# Reading an antibody interface with RclR

The target is RclR, an RCS-specific helix-turn-helix transcriptional activator from Lachnospiraceae, and the sequence shown may be one domain of it. The site is a largely helical surface mixing charged and hydrophobic side chains. The binder is an antibody Fv.

Target sequence: MISELAAAYLSERECFRVFQDCLHMTPVEYLKSYRLQIACQMLAKGNEPVTVIGSACGLGSSSYFGKVFRAYTHCTPTEYRKKWKD

Starting binder: VH: DVQLQESGPGLVKPSQSLSLTCSVTGYSITGGYDWSWIRQFPGNKLEWMGYIGYDGDTDFNPSLKSRFSITRDTSKNQFFLKLNSVTTEDTATYYCTRYRFLLGTLEFWGQGTSVTVSS VL: DIQLTQTTSSLSASLGDRVTISCRASQDVIRELNWYQQKPDGTVKLLIYYASMLQSGVPSRFTASGSGRDYSLAISNLEQEDIATYFCQQDGSFLITFGGGTKLEIK

Backbone model:
Amino acid sequence: MISELAAAYLSERECFRVFQDCLHMTPVEYLKSYRLQIACQMLAKGNEPVTVIGSACGLGSSSYFGKVFRAYTHCTPTEYRKKWKD
Amino acid sequence: DVQLQESGPGLVKPSQSLSLTCSVTGYSITGGYDWSWIRQFPGNKLEWMGYIGYDGDTDFNPSLKSRFSITRDTSKNQFFLKLNSVTTEDTATYYCTRYRFLLGTLEFWGQGTSVTVSS
Amino acid sequence: DIQLTQTTSSLSASLGDRVTISCRASQDVIRELNWYQQKPDGTVKLLIYYASMLQSGVPSRFTASGSGRDYSLAISNLEQEDIATYFCQQDGSFLITFGGGTKLEIK
Repeated sequence: MISELAAAYLSERECFRVFQDCLHMTPVEYLKSYRLQIACQMLAKGNEPVTVIGSACGLGSSSYFGKVFRAYTHCTPTEYRKKWKD
Repeated sequence: DVQLQESGPGLVKPSQSLSLTCSVTGYSITGGYDWSWIRQFPGNKLEWMGYIGYDGDTDFNPSLKSRFSITRDTSKNQFFLKLNSVTTEDTATYYCTRYRFLLGTLEFWGQGTSVTVSS
Repeated sequence: DIQLTQTTSSLSASLGDRVTISCRASQDVIRELNWYQQKPDGTVKLLIYYASMLQSGVPSRFTASGSGRDYSLAISNLEQEDIATYFCQQDGSFLITFGGGTKLEIK
């Protein structure tokens, strides 16, 4: 599971952090962390414009998505795509 | 069991720097949450000042510009604020809090420390 | 910046009453709206998160609802310990902001 998520463009540290958070999370937090994982996959493997990924993942507007994505990954969605897009 | 406690001077002269300490017990400040400073002005207005993350990353309210910083001492489980060039408009009660970023909540608050900026 | 407006700055009610406190955002905050209780001694406690979820340890007589720009907190069966100022807070944009507060008094 953690190795597979690392291969899906999350750092091994970020994958571990997500699972530790899931052990001690509210349902709202768990859902958001899952949606952020999907957003990472879409940024790395998909071609959807960054401006629509937040709403496509159920993470609200581009403004809110940018806030929580940066807090989660320590980079912007645009920076993440540039770094990890294959 | 998570507790936060603010400490520092209650009176600071204009143009000096304000320094406050938040002492945390019951949870490590490197343990996966963010640590914020909030202030409450006379008249009850609350203002978020900024945070320092479990990893040392910081972000600040743009209204404070370059006057404000947050640092930490992980060995003492403490984090600090420094506000430079204070004026009477910085008179407020200062709170430290634990910020739970996925939930967007300020989950635990210290008791608050009153700071007056006066000559 | 998202402004939060609590149009009622103070309320007076009797023990046992039900009161409702409103919070309106200047733009949609997508249920990223929380409620806090500040007691007269200055202590602050989280009551409600994500518009309607009750924080652990908070009595069930506190309820909340809302979506988009309009949110409310309701307190049923008012008790003496409910004397406090209630604040809404949003996390739906970059900058965290708070409402101006609603002070509740028991007459």

H: and L: mark the binder's heavy and light chains, each numbered sequentially, and unprefixed residues belong to the target. At the start, CDR-H3 lies against V28, E29, K32 and A71, while the light chain reaches K32, Y64 and K67.

All structures and binding outcomes here come from computation, with nothing measured. Each variant is built on, and compared with, the running best, initially the starting binder.

## Variant 1: H:Y54W

Problem: Should H:Y54W, in CDR-H2, be considered a gain-of-binding substitution?

Solution: No, predicted binding is neutral. Tyrosine hydrogen-bonds to R17 and rests against it, whereas tryptophan only grazes H74. The R17 contact therefore seems dispensable. The starting binder stays the running best.

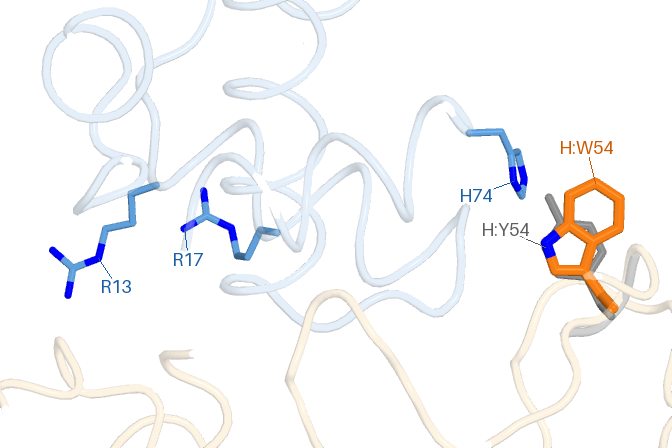
H:Y54W near R13, R17 and H74, with the old side chain gray, the new one orange and target residues blue. Each close-up shows one of several predicted models, with close polar atoms joined by dashes; the discussion ignores those that don't recur across predictions.

## Variant 2: H:R100D

Problem: Is H:R100D, in CDR-H3, bad news for binding?

Solution: Yes, the prediction is very bad news. Arginine lies against E29, forms a salt bridge with it and hydrogen-bonds to the H24 backbone. With aspartate, the binder cannot be placed reliably, probably because attraction to E29 becomes repulsion. The substitution is dropped.

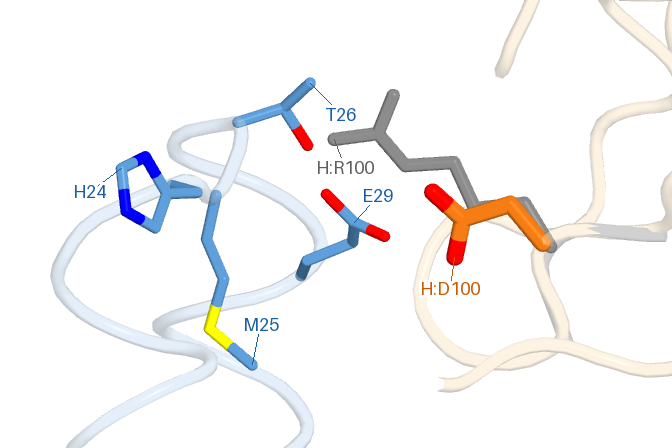
H:R100D laid onto the earlier design's pose, near H24, T26 and E29.

## Variant 3: H:Y99F

Problem: What is the binding outcome of H:Y99F, in CDR-H3?

Solution: No meaningful shift is predicted. Tyrosine only brushes K67, and phenylalanine has no lasting target contact. H:R100 also loses its packing against E29. The hydroxyl appears to contribute little in this design, and the running best stands.

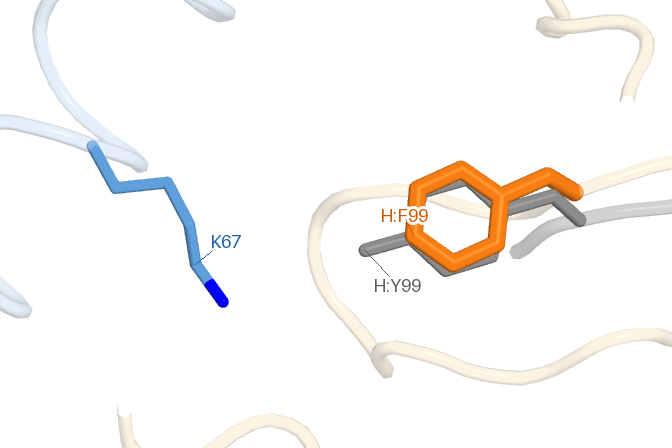
H:Y99F beside K67.

## Variant 4: H:Y54H and H:R100D

Problem: Is H:Y54H in CDR-H2, paired with H:R100D in CDR-H3, an upgrade?

Solution: No, it is a large predicted downgrade. No dependable complex emerges once the residues contacting R17 and E29 are replaced. H:R100D does comparable damage alone, so little can be learned about histidine. Neither is kept.

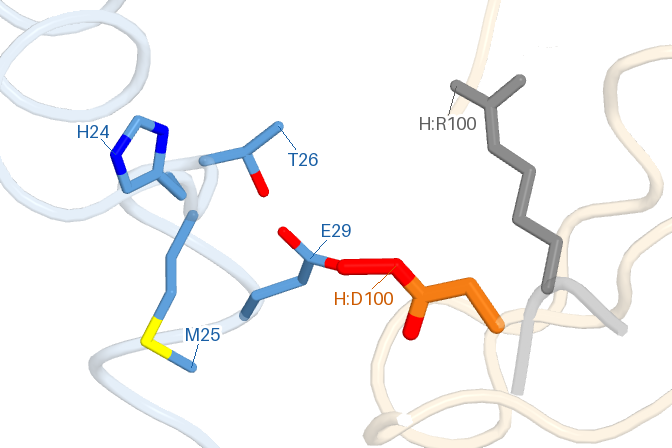
H:R100D near H24, T26 and E29.

## Variant 5: H:G32R

Problem: Should H:G32R, in CDR-H1, count as a gain-of-binding substitution?

Solution: Yes, it gains predicted binding and becomes the running best. Neither glycine nor arginine touches the target consistently, so contacts do not explain the gain. A stiffer loop or longer-range charge attraction is possible.

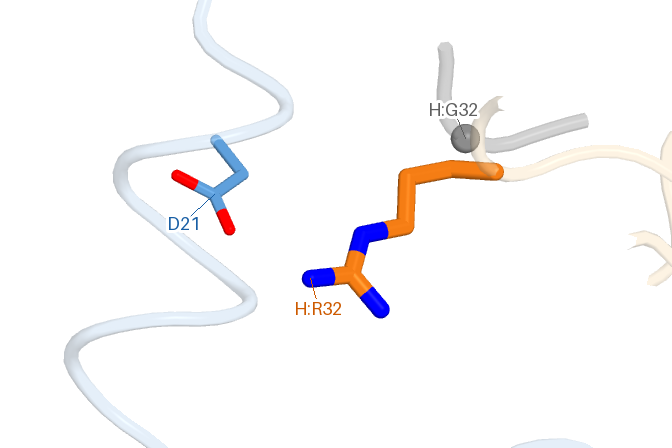
H:G32R with D21.

## Variant 6: L:I30F and L:F94E

Problem: Are L:I30F in CDR-L1 and L:F94E in CDR-L3 bad news for binding?

Solution: No, they are predicted to be good news, and both join the running best. L:I30 leans on Y64, whereas phenylalanine covers G60 and S61, where small residues plausibly leave room for a ring. L:E94 moves that position's backbone hydrogen bond from K67 to S63 and pairs with the positive R70. Meanwhile, H:D59 loses its R70 salt bridge and H:Y54 its packing against H74. Neither substitution can be credited alone.

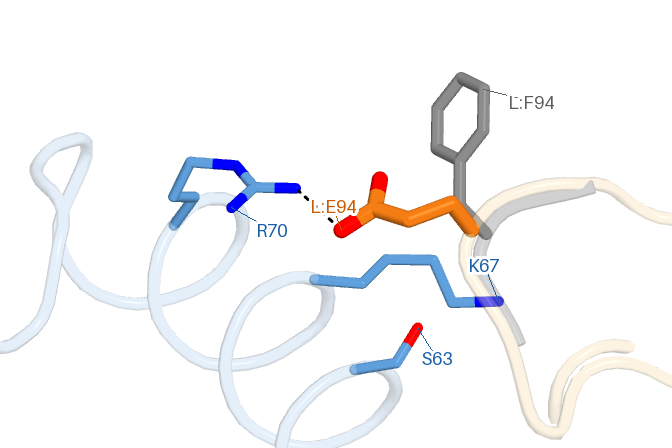
L:F94E near S63, K67 and R70.

## Variant 7: L:L33M

Problem: What is the binding outcome of L:L33M, in CDR-L1?

Solution: The model shows no meaningful shift. One hydrophobic side chain replaces another, and neither holds a target contact. The running best is unchanged.

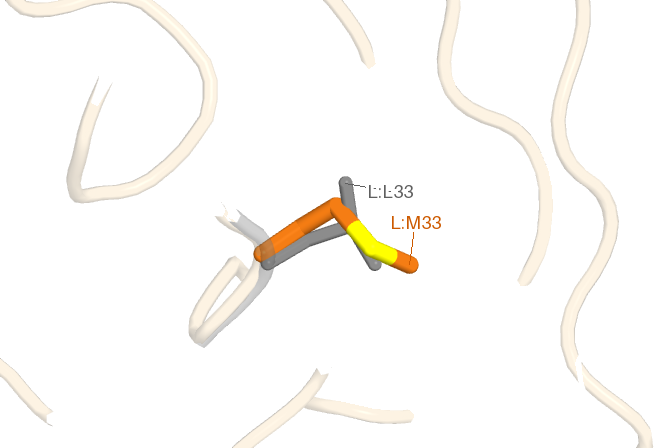
L:L33M, with no target residue close enough to draw.

## Variant 8: H:F101W and L:E32Y

Problem: Is H:F101W in CDR-H3, together with L:E32Y in CDR-L1, an upgrade?

Solution: No, a steep downgrade is predicted, with no trustworthy docking. H:F101 normally sits against A71 and Y72, while L:E32 forms a salt bridge with K32 and both hydrogen-bonds to and lies against Y64. Crowding by tryptophan, loss of the acid, or both could be responsible. The pair is dropped.

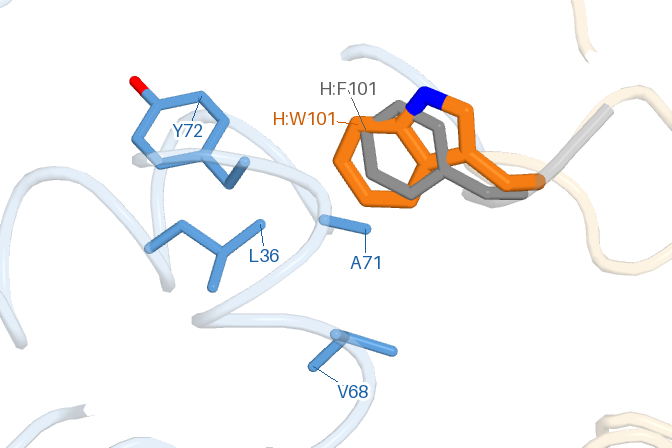
H:F101W near L36, V68, A71 and Y72.

## Variant 9: H:Y99M and L:Y49H

Problem: Should H:Y99M in CDR-H3, with the framework substitution L:Y49H, be considered a gain of binding?

Solution: No, the pair loses much predicted binding and is discarded. H:Y99 only skims K67, and L:Y49 skims T26 and V28, so contacts hardly explain why the pose becomes uncertain. Either tyrosine might help support the binding loops.

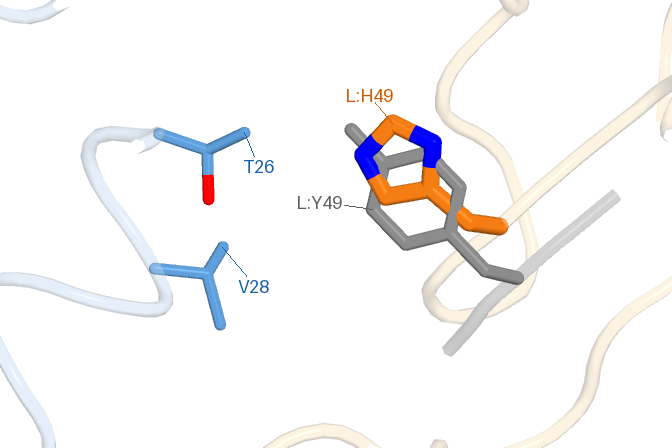
L:Y49H near T26 and V28.

## Variant 10: H:Y54I, H:D55W, H:Y99L and H:L103Q

Problem: Are H:Y54I and H:D55W in CDR-H2, plus H:Y99L and H:L103Q in CDR-H3, bad news for binding?

Solution: Yes, the computed result is very bad news, with no reliable pose. Isoleucine cannot make the H:Y54 side chain's hydrogen bond to H74, and glutamine puts a polar group where H:L103 meets V28 and E29. H:D55 and H:Y99 have only glancing contacts, with H74 and K67 respectively. Blame cannot be assigned, and none is kept.

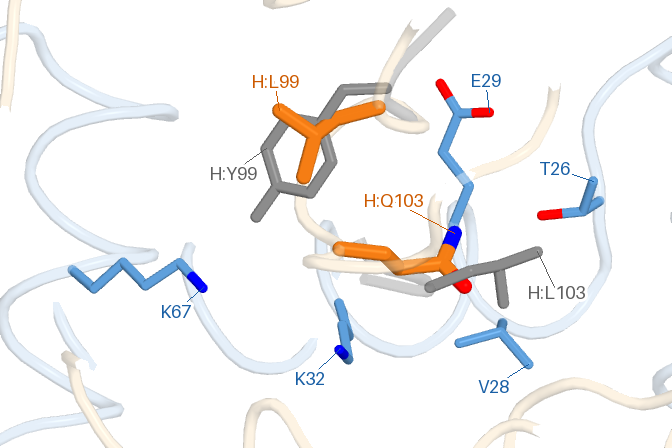
H:L103Q and H:Y99L with V28, E29, K32 and K67.

## Variant 11: H:L103F

Problem: What is the binding outcome of H:L103F, in CDR-H3?

Solution: A large reduction is predicted. Leucine nestles against V28 and E29, but phenylalanine leaves the binder without a convincing placement. Both are hydrophobic, which suggests that this spot selects for shape and size. Leucine stays.

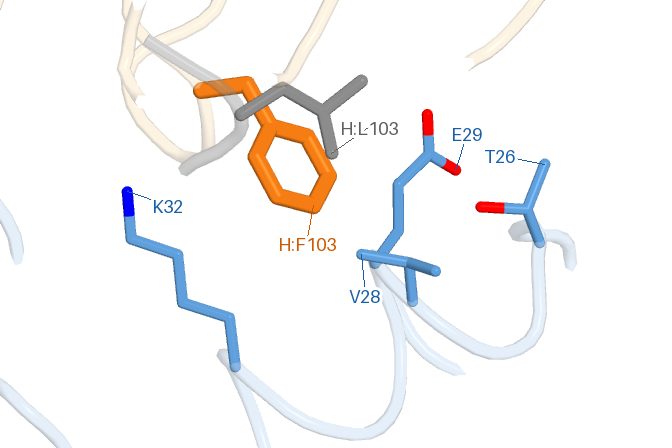
H:L103F near V28, E29 and K32.

## Variant 12: L:G92Y

Problem: Is L:G92Y, in CDR-L3, an upgrade?

Solution: No, it is a predicted downgrade. Glycine just reaches S61 and Y64, while tyrosine hydrogen-bonds to S61 and rests on Y64, and L:E94 gains packing against K67. However, L:F30 loses its hold on G60 and S61, suggesting that the rings compete for space. Glycine stays.

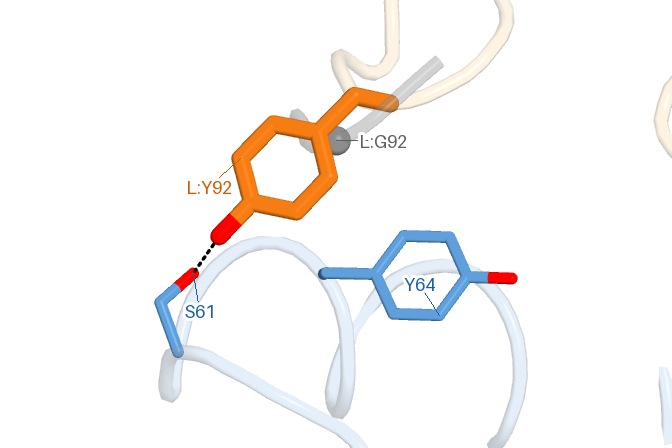
L:G92Y beside S61 and Y64.

## Variant 13: H:L102M

Problem: Should H:L102M, in CDR-H3, be considered a gain-of-binding substitution?

Solution: No, it loses predicted binding. Methionine keeps leucine's E29 contact and backbone hydrogen bond to K32, and adds packing against K32 and L36. H:F101 now touches K67, but L:D91 loses its backbone hydrogen bond to that lysine. This loss, or methionine's flexibility, may outweigh the wider reach. Leucine is retained.

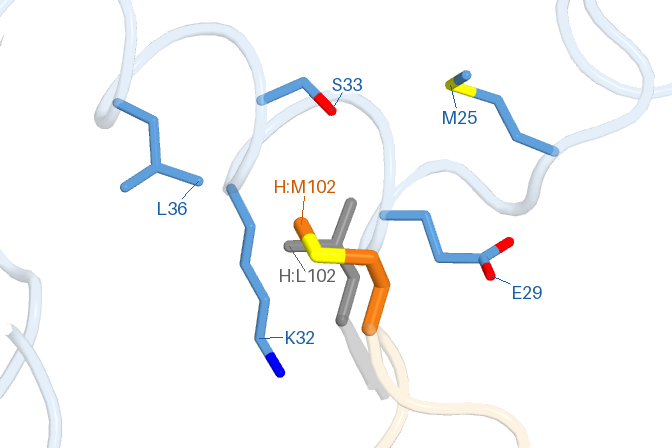
H:L102M near E29, K32, S33 and L36.

## Variant 14: H:R32Y, H:F101I, H:L102H and H:L103F

Problem: Is H:R32Y in CDR-H1, with H:F101I, H:L102H and H:L103F in CDR-H3, bad news for binding?

Solution: Yes, very bad news in the model, which finds no credible pose. The set removes the earlier beneficial arginine and alters the hydrophobic stretch facing V28, E29, A71 and Y72. H:L103F is severely harmful alone, so the others cannot be judged. The set is dropped.

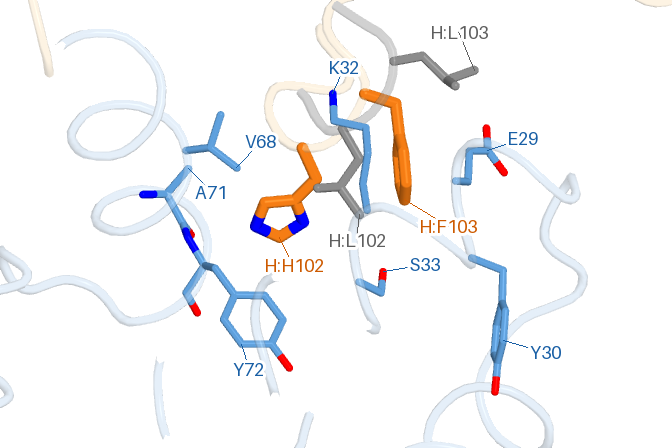
H:L102H and H:L103F with E29, K32, S33, V68 and A71.

## Variant 15: H:D34S, H:F101I, L:L33M and L:M53E

Problem: What is the binding outcome of combining H:D34S (CDR-H1), H:F101I (CDR-H3), L:L33M (CDR-L1) and L:M53E (CDR-L2)?

Solution: An improvement is predicted, and all four enter the running best. The smaller H:I101 keeps A71 but gives up Y72. H:34 and L:33 remain without stable target contacts, and L:53 still only grazes V28. H:L102 trades E29 for V68, H:Y54 settles against H74 again, and L:E94 loses its R70 salt bridge. The loops may be seating better, but no single cause is established, and L:L33M alone is neutral in variant 7.

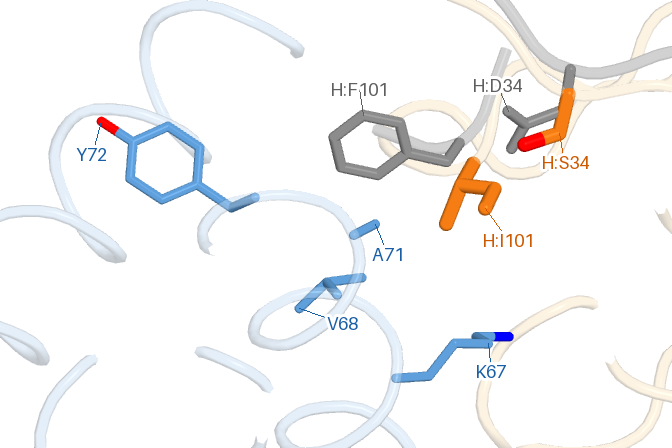
H:F101I and H:D34S with K67, V68, A71 and Y72.

## Variant 16: L:I96P

Problem: Is L:I96P, in CDR-L3, an upgrade?

Solution: Yes, it is a predicted upgrade and the new running best. Neither side chain keeps contact with the target. Yet H:I101 gains packing against K67, H:L102 returns to E29, and L:E94 regains a backbone hydrogen bond to S63. Proline restricts the backbone and may hold the loop in a helpful shape.

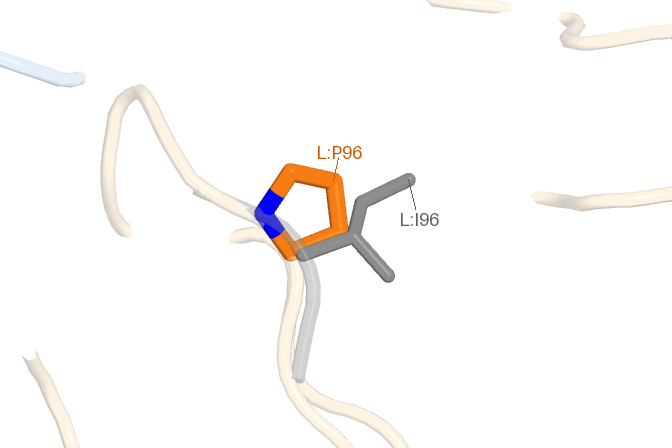
L:I96P, with no target residue near enough to show.

## Variant 17: H:Y99I and H:R100D

Problem: Should H:Y99I with H:R100D, both in CDR-H3, be considered a gain of binding?

Solution: No, predicted binding falls sharply. H:Y99 by now hydrogen-bonds to K67, a contact isoleucine loses, and aspartate replaces the E29 salt bridge with a like-charge encounter. H:L102 slips off E29, and L:D91 loses its backbone hydrogen bond to K67. New contacts from L:G92 to S61 and L:E94 to S63 do not compensate. Repulsion is a likely contributor, given variant 2. Neither substitution is kept.

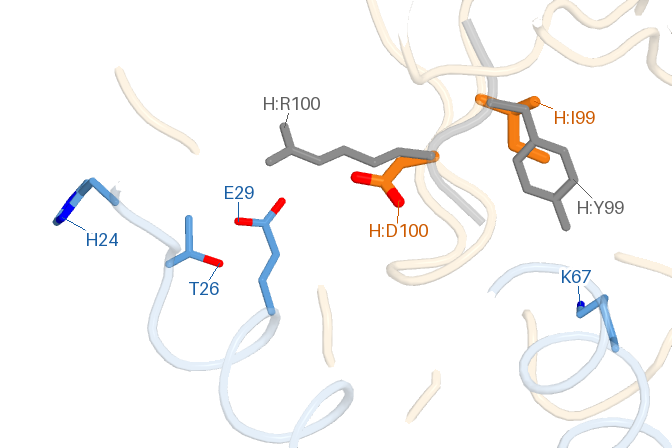
H:R100D and H:Y99I with H24, T26, E29 and K67.

## Variant 18: H:R100N

Problem: Is H:R100N, in CDR-H3, bad news for binding?

Solution: Yes, it is predicted to be bad news. Neutral asparagine still hydrogen-bonds to E29 but cannot form a salt bridge. The milder loss than with aspartate suggests that positive charge suits this position best and negative charge worst. Arginine stays.

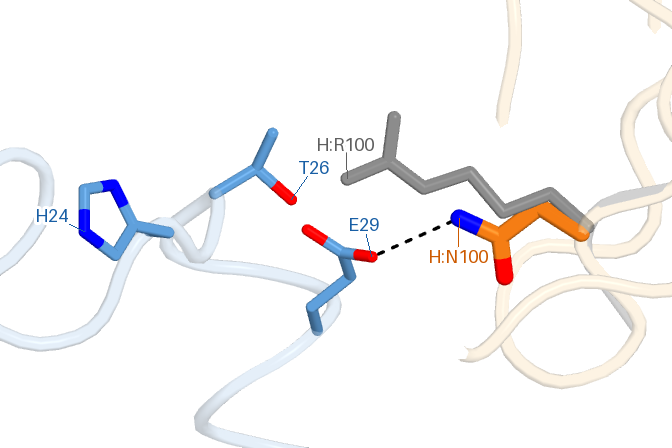
H:R100N near H24, T26 and E29.

## The best design overall

Variant 16 is the overall best, with a confidently modelled interface and far better predicted binding than the start. It carries H:G32R, H:D34S, H:F101I, L:I30F, L:L33M, L:M53E, L:F94E and L:I96P.

Final binder: VH: DVQLQESGPGLVKPSQSLSLTCSVTGYSITGRYSWSWIRQFPGNKLEWMGYIGYDGDTDFNPSLKSRFSITRDTSKNQFFLKLNSVTTEDTATYYCTRYRILLGTLEFWGQGTSVTVSS VL: DIQLTQTTSSLSASLGDRVTISCRASQDVFREMNWYQQKPDGTVKLLIYYASELQSGVPSRFTASGSGRDYSLAISNLEQEDIATYFCQQDGSELPTFGGGTKLEIK

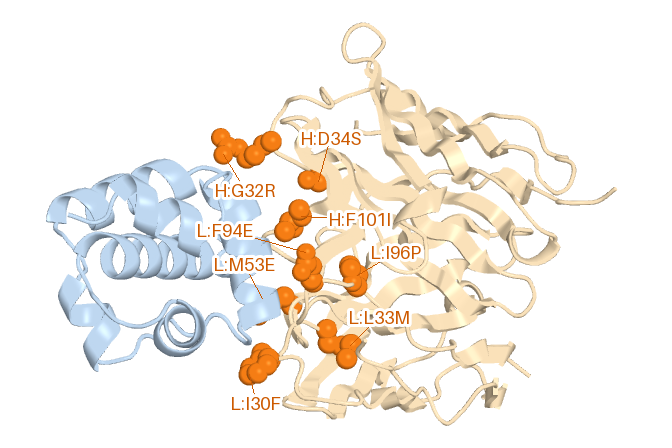
The whole final complex, with the target pale blue, the binder pale orange and side chains that differ from the start as orange spheres.

## What this target wants from a binder

The predictions favor a positive side chain at H:100 facing E29, followed by medium-sized aliphatic ones: H:I101 against K67 and A71, H:L102 against E29, K32 and S33, and H:L103 against V28 and E29.

The best model also answers the target's lysines with acids, L:E32 at K32 and L:D91 at K67, although neither is tested alone. Aromatic side chains surround this core: L:F30 at G60 and S61, L:Y50 at V28 and K32, H:Y99 at K67, and H:Y54, beside H:D55, at H74. The CDR-L3 backbone hydrogen-bonds to S63 and K67. Without touching the target steadily, arginine at H:32 and proline at L:96 each improve predicted binding.

The predictions argue against removing or reversing the charge at H:100, a ring at H:103, methionine at H:102, and a bulky residue at L:92 next to L:F30. A side chain that adds contacts of its own can still lower predicted binding when its neighbors lose theirs.